# Mutating a nanobody against a Bradyrhizobium DUF6680 protein

The target is a DUF6680 family protein from Bradyrhizobium, possibly a single domain of it.

Target sequence: MEGFREKNARRLTIFRTLMATRATNQSPAHVEALNAAPIDFYKDKQVMDAWEEYFMHLTSEPGNNPTWGPRRVDLFVKLLALIGAKVGYDFNVAQMNRIYFPNGRSRHR

Starting nanobody, numbered sequentially: QVQLQESGGGLVQAGGSLRLSCAVSGITISDYNMYWYRQAPGKQRELVAIIRSDGSTLYADSAKGRFTISRDNTKNTVYLQMDNLKPEDTAVYYCNARNSDGMYWGQGTQVTVSS

The predicted pose of the binder on its target:
Amino acid sequence: MEGFREKNARRLTIFRTLMATRATNQSPAHVEALNAAPIDFYKDKQVMDAWEEYFMHLTSEPGNNPTWGPRRVDLFVKLLALIGAKVGYDFNVAQMNRIYFPNGRSRHR
Amino acid sequence: QVQLQESGGGLVQAGGSLRLSCAVSGITISDYNMYWYRQAPGKQRELVAIIRSDGSTLYADSAKGRFTISRDNTKNTVYLQMDNLKPEDTAVYYCNARNSDGMYWGQGTQVTVSS
């Protein structure tokens, strides 16, 4: 059986990879980290609920819906904040946006 | 060895109903989150319904009000009841199981909705 420390190390790696690749959300590293989350966070209801909501949105058809992109970002940032909290980072959504976009702009498109 | 076997697909006229089944062996479905995906030709695979280990459910907007996911833990089987079917529901439907120990896919069942 896999130990507590090994699972926590994988959770931290998921968080760091998602943070590092948040601007390249289709990169292989980003996709791999995103797909690992439902395994390593399975018993965490908050993370799993956010992951499933985000993933369901990702697989939906964007069509001509102008809110599809902004909603993807909102759902992703919510998921990232919840994962971060579980591995020792206490960010809110506004702080997550500022960390990546230091010139005062959020990335909503 | 874990096996997920979908069944209940077929040809149905628009407005009709089908009930898909996913018979599972090798794992206990109450320990897993269970998912139904679908994939139409030339499109990406779409997540349409979830029943979690705690029994809560979530549906894609394309499925809300028409599809119902359920399970029977004594038969180790997950169901997708599909009502008021439309031609755009035509796809191969896949059952998927996930938890901290693993992730497993079925081989799919074809659903075809004619006008």

All structures and outcomes here are computed predictions about the binding interface, not measurements.

## CDR2 and the target's helical face

Q: The binder's Ile50, in CDR2, rests against target Glu52 and Met56. Is I50Y predicted to strengthen or weaken binding?

A: It is predicted to weaken it greatly, so the starting design remains the parent sequence. The variant has no reliable docked arrangement. A tyrosine ring is probably too bulky for the space isoleucine fills.

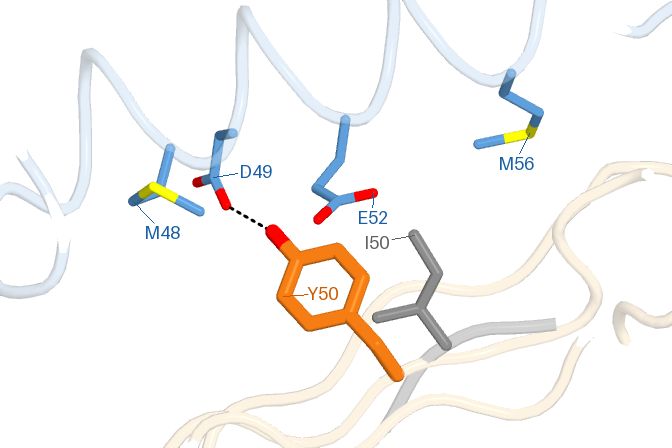
I50Y near target Met48, Asp49, Glu52 and Met56, with the old side chain gray, the new one orange and target residues blue. These views use one predicted model apiece and draw its polar contacts as dashes; the description keeps to bonds found in a majority of the models.

Q: In CDR2, Ser53 hydrogen-bonds to target Tyr42, and Ser56 grazes target Lys45. What is S53D/S56K likely to do to binding?

A: Likely enhance it, and this becomes the parent sequence. Asp53 keeps the hydrogen bond and also leans on Tyr42, while Lys56 forms a salt bridge with target Asp49. Elsewhere, binder Leu47 meets target Phe55, and target Glu52 gains packing from binder Arg52 but loses binder Asn33 and Tyr35. Better charge matching may help, though neither mutation can be credited alone.

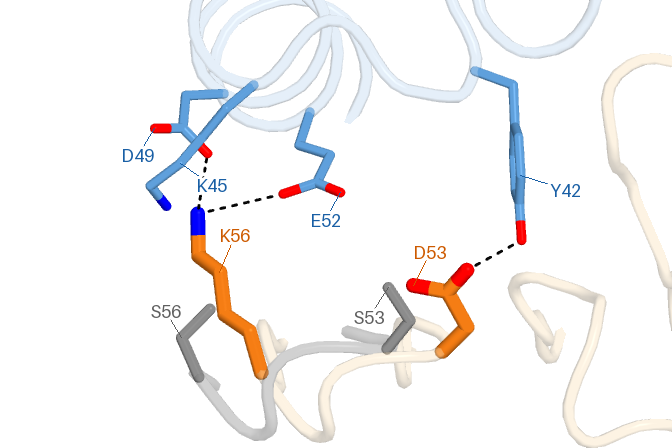
S53D/S56K with target Tyr42, Lys45, Asp49 and Glu52.

Q: Binder Asp53 now lies against target Tyr42 and hydrogen-bonds to it. If D53R were built, would it beat the parent sequence at binding?

A: Probably not; it is predicted to fall short, and Asp53 stays. Arginine makes the same contacts, so they do not explain the drop. Its positive charge may sit poorly near target Lys43.

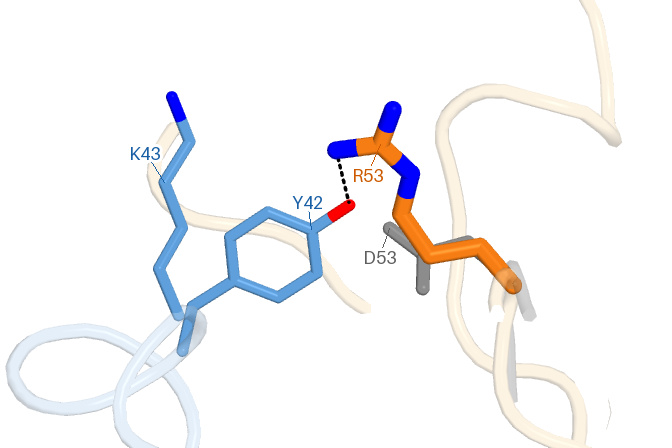
D53R with target Tyr42 and Lys43.

Q: The binder's Leu58, in CDR2, contacts target Glu52 and Met56. Suppose L58K were present. Would the nanobody become a poorer binder?

A: No, it is predicted to be a better one, and L58K joins the parent sequence. Lysine preserves both contacts, although binder Ala60 leaves Met56. Its hydrocarbon stem can stand in for leucine, while its charged tip plausibly suits target Asp49, Glu52 and Glu53.

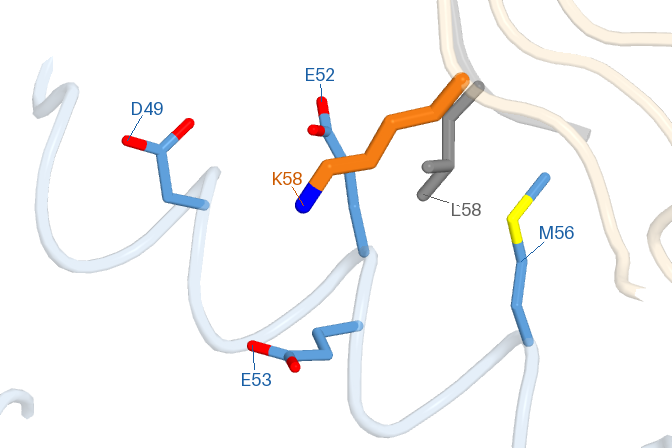
L58K with target Asp49, Glu52, Glu53 and Met56.

## CDR3 beside target Pro38 and Ile39

Q: Arg98 in CDR3 sits against target Pro38. What happens to affinity when R98K is introduced?

A: Predicted affinity rises, and the parent sequence takes on Lys98. It still touches Pro38, while binder Tyr37 loses target Phe55 and binder Arg52 comes near the similarly charged target Lys45. These changes do not account for the gain. A slimmer side chain may simply fit better.

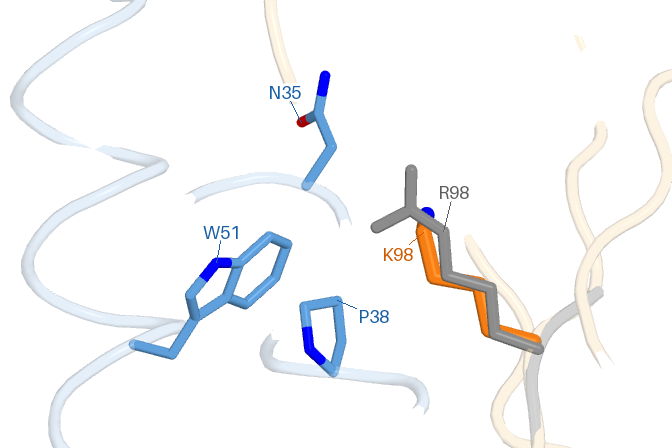
R98K with target Asn35, Pro38 and Trp51.

Q: Gly102 in CDR3 only brushes target Ile39. In which direction does G102D shift affinity?

A: Downward; affinity likely drops sharply, so glycine stays. Asp102 finds no lasting partner, and binder Asp53 stops packing against target Tyr42. A carboxylate may be unwelcome beside hydrophobic Ile39, or the loop may need glycine's flexibility.

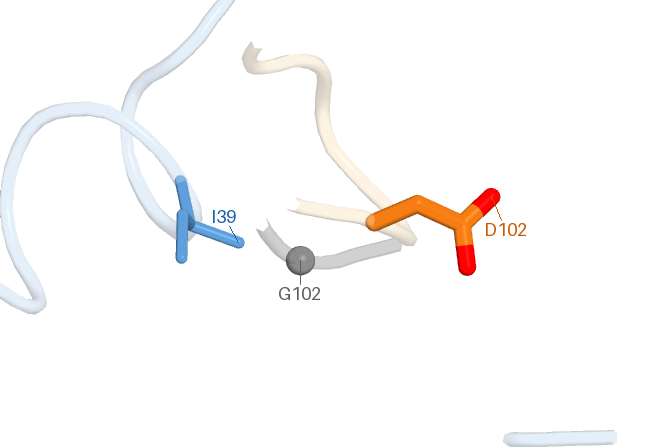
G102D with target Ile39.

Q: Also in CDR3, Asn99 lies against target Tyr42, while Gly102 skims target Ile39. Is N99L/G102W predicted to strengthen or weaken binding?

A: It is predicted to weaken it severely, and the parent sequence stands. No dependable binding geometry emerges. The added bulk could crowd or reshape CDR3, but this round cannot apportion the blame.

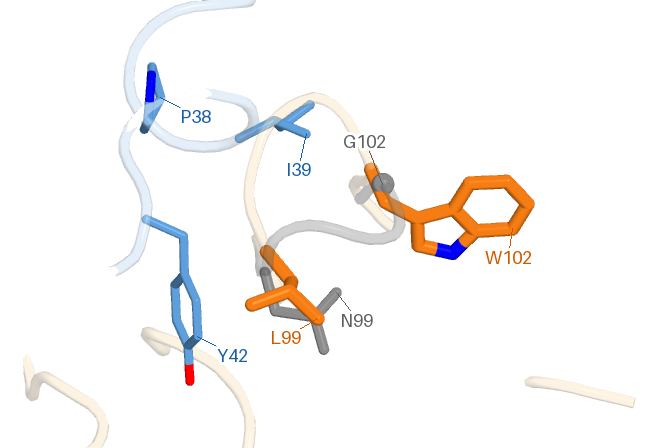
N99L/G102W laid over the parent's pose, with target Pro38, Ile39 and Tyr42.

## Both loops, from target Pro38 to Asp49

Q: In the current parent, Asp53 forms a salt bridge with target Lys43 besides its Tyr42 contacts, and Lys98 touches target Pro38. What is D53T/K98Y likely to do to binding?

A: Likely diminish it greatly, so neither mutation is kept. Thr53 still rests on Tyr42 but lacks the hydrogen bond and salt bridge. Tyr98 reaches both Pro38 and Ile39, and framework contacts around target Trp51, Glu52 and Phe55 rearrange. The lost polar bonds, the bulky ring or both could be responsible.

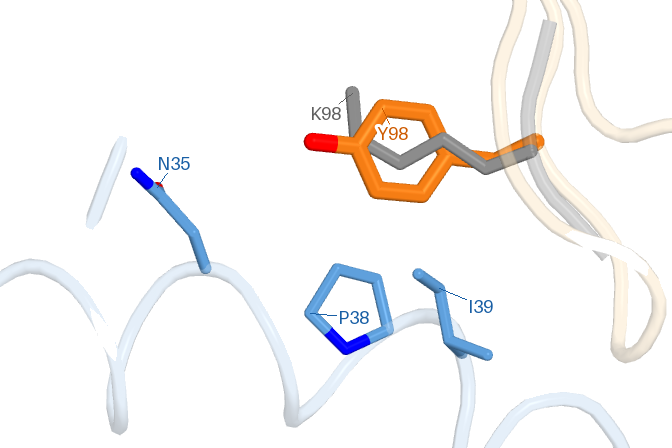
K98Y with target Asn35, Pro38 and Ile39.

Q: Binder Lys56 pairs with target Asp49 in a salt bridge. If K56N were built, would it bind better than the parent sequence?

A: Probably not; they are predicted to be even, and Lys56 stays. Asparagine makes no consistent contact, so the bridge seems dispensable here, perhaps because binder Arg52 also pairs with Asp49.

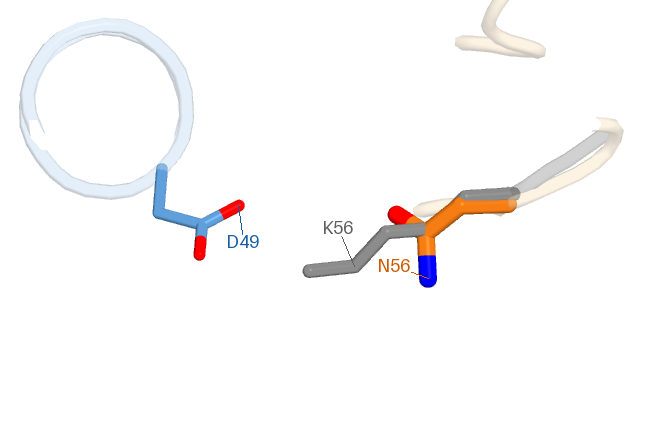
K56N with target Asp49.

Q: Lys56 bridges to target Asp49, and Met103 in CDR3 leans on target Ile39. Would K56Q/M103Q make the nanobody a poorer binder?

A: No, it is predicted to be about as good, and the parent sequence is unchanged. Gln56 hardly reaches Asp49, Gln103 keeps the Ile39 contact, and binder Asp53 loses its packing on target Tyr42. Glutamine, similar in length to methionine, may cover the same surface.

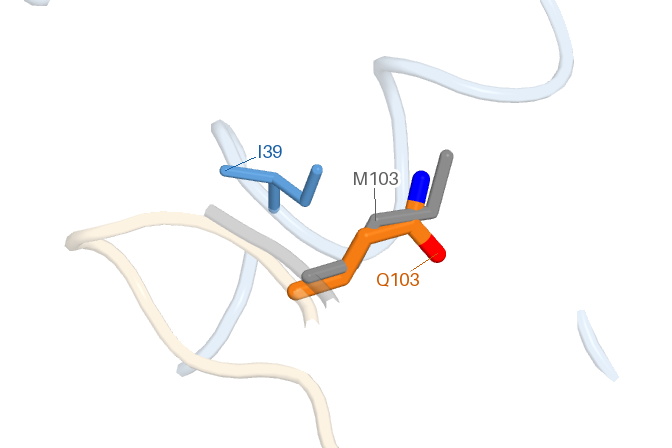
M103Q with target Ile39.

Q: Binder Tyr59 in CDR2 grazes target Met56, and Ser100 in CDR3 contacts target Tyr42. What happens to affinity with Y59V/S100R?

A: Predicted affinity holds steady, and the pair is not adopted. Each new residue keeps its predecessor's contact, while binder Tyr35 meets target Trp51 and Ala60 returns to Met56. Both positions may have room for varied side chains, unless the effects cancel.

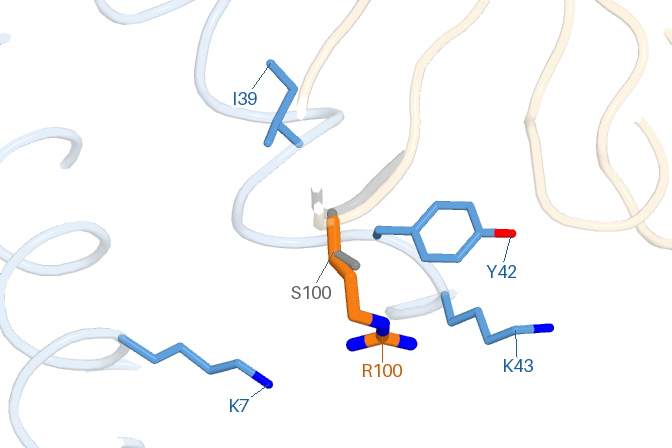
S100R with target Lys7, Ile39, Tyr42 and Lys43.

## CDR3 against target Tyr42 and Pro38

Q: Binder Asn99 nestles against target Tyr42. In which direction does N99Y move affinity?

A: Downward; a steep fall is predicted, and Asn99 stays. The new ring touches Tyr42, but binder Asp53 and Ser100 no longer pack there. It may disturb the arrangement of its neighbors.

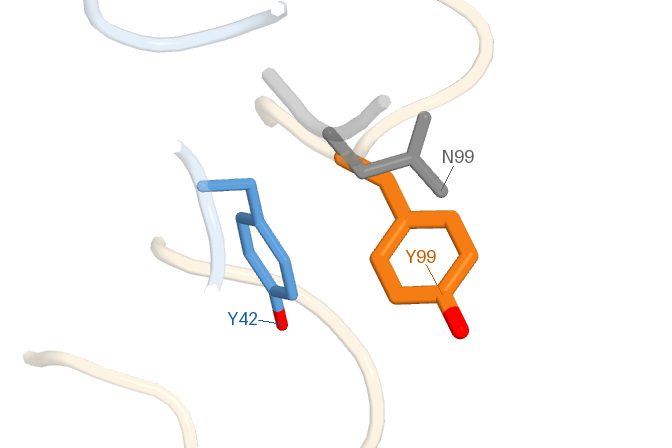
N99Y with target Tyr42.

Q: At that same contact with target Tyr42, is N99L alone predicted to strengthen or weaken binding?

A: It is predicted to weaken it greatly, and is set aside. Leucine only skims target Ile39 and Tyr42. Binder Asp31 and Asp53 lose their hydrogen bonds to Tyr42, and Asn33 loses its packing. New contacts, including binder Tyr32 on Tyr42, do not compensate. Since leucine and tyrosine both fare badly, the compact polar amide probably helps organize this site. N99L could also suffice to explain the N99L/G102W result.

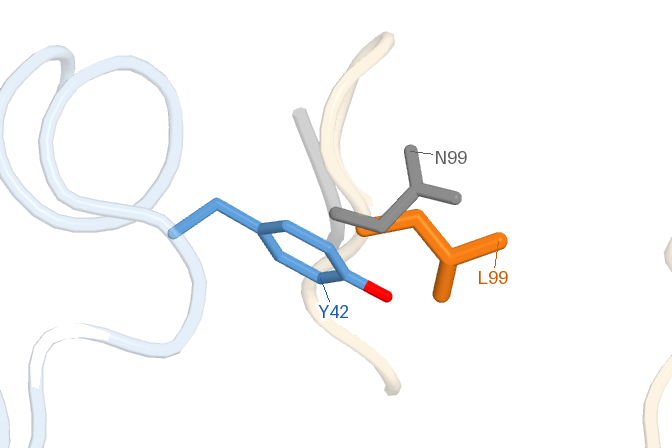
N99L with target Tyr42.

Q: Binder Lys98 rests on target Pro38. What is K98L likely to do to binding?

A: Likely nothing much, so Lys98 remains. Leucine touches both Pro38 and Ile39, amid scattered gains and losses elsewhere. Positive charge therefore seems optional here, and an aliphatic chain appears sufficient against this nonpolar patch.

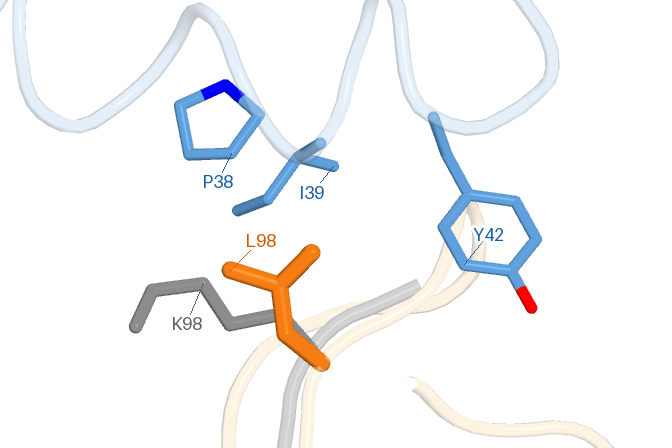
K98L with target Pro38, Ile39 and Tyr42.

## Polar contacts from CDR1 and CDR2

Q: Asp31 in CDR1 hydrogen-bonds through its backbone to target Tyr42. Binder Lys58 lies across target Glu52 and Met56, and now shows a salt bridge to Glu52 and a hydrogen bond to the backbone of target Asp49. If D31T/K58Y were built, would it outbind the parent sequence?

A: Probably not; it is predicted to fall far short, and both mutations are dropped. Thr31 keeps the backbone bond. Tyr58 hydrogen-bonds to Asp49 and Glu52 but gives up the salt bridge and Met56, while binder Leu47 loses its backbone bond to target Thr59. Position 58 is the likelier cause, though it is not isolated.

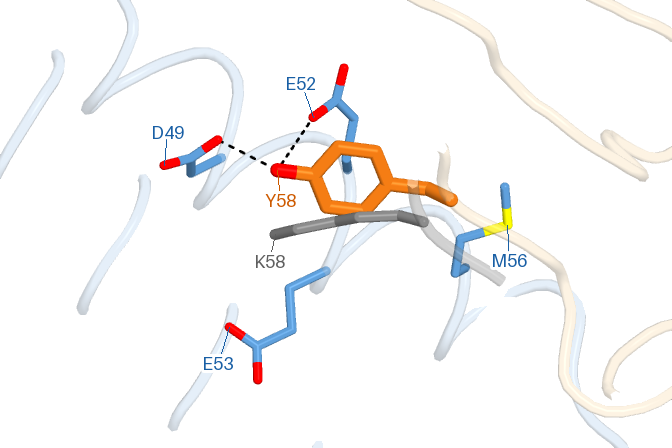
K58Y with target Asp49, Glu52, Glu53 and Met56.

Q: Asp54 in CDR2 forms a salt bridge with target Lys45. With D54E present, would the nanobody be a poorer binder?

A: No, predicted binding is about as good, and Asp54 stays. Glutamate scarcely touches Lys45, and binder Lys58 leaves target Met56. Binder Arg52 also moves clear of Lys45, and relief of that repulsion may offset the losses.

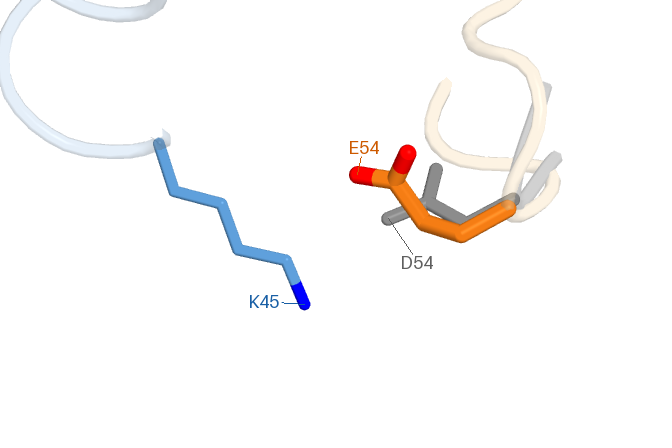
D54E with target Lys45.

## What the target wants

The best design carries S53D/S56K/L58K/R98K and is predicted to bind far better than the start, with a confidently modelled interface.

Final sequence: QVQLQESGGGLVQAGGSLRLSCAVSGITISDYNMYWYRQAPGKQRELVAIIRDDGKTKYADSAKGRFTISRDNTKNTVYLQMDNLKPEDTAVYYCNAKNSDGMYWGQGTQVTVSS

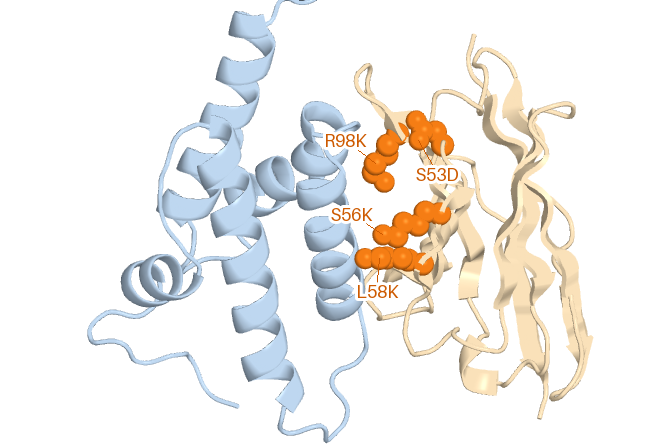
The whole final complex, with the target pale blue, the binder pale orange and side chains that differ from the start as orange spheres.

The predictions favor a binder that surrounds target Tyr42 with compact polar residues: Asn99, Asp53, which also pairs with target Lys43, and the backbone of Asp31. On the helical face, they favor Ile50 and framework Leu47 against target Met56, with Arg52 and Lys58 meeting the acidic Asp49 and Glu52. Beside target Pro38, binder position 98 does best with lysine or leucine, and position 102 is safest as glycine.

Binder positions 54 and 56 appear tolerant despite their salt bridges, as do 59, 100 and 103, though these were tested only in pairs. The predictions argue against tyrosine at 50, arginine at 53, leucine or tyrosine at 99 and aspartate at 102. Aromatic rings at 58, 98 and 102 are suspect too, but each appears only alongside another mutation.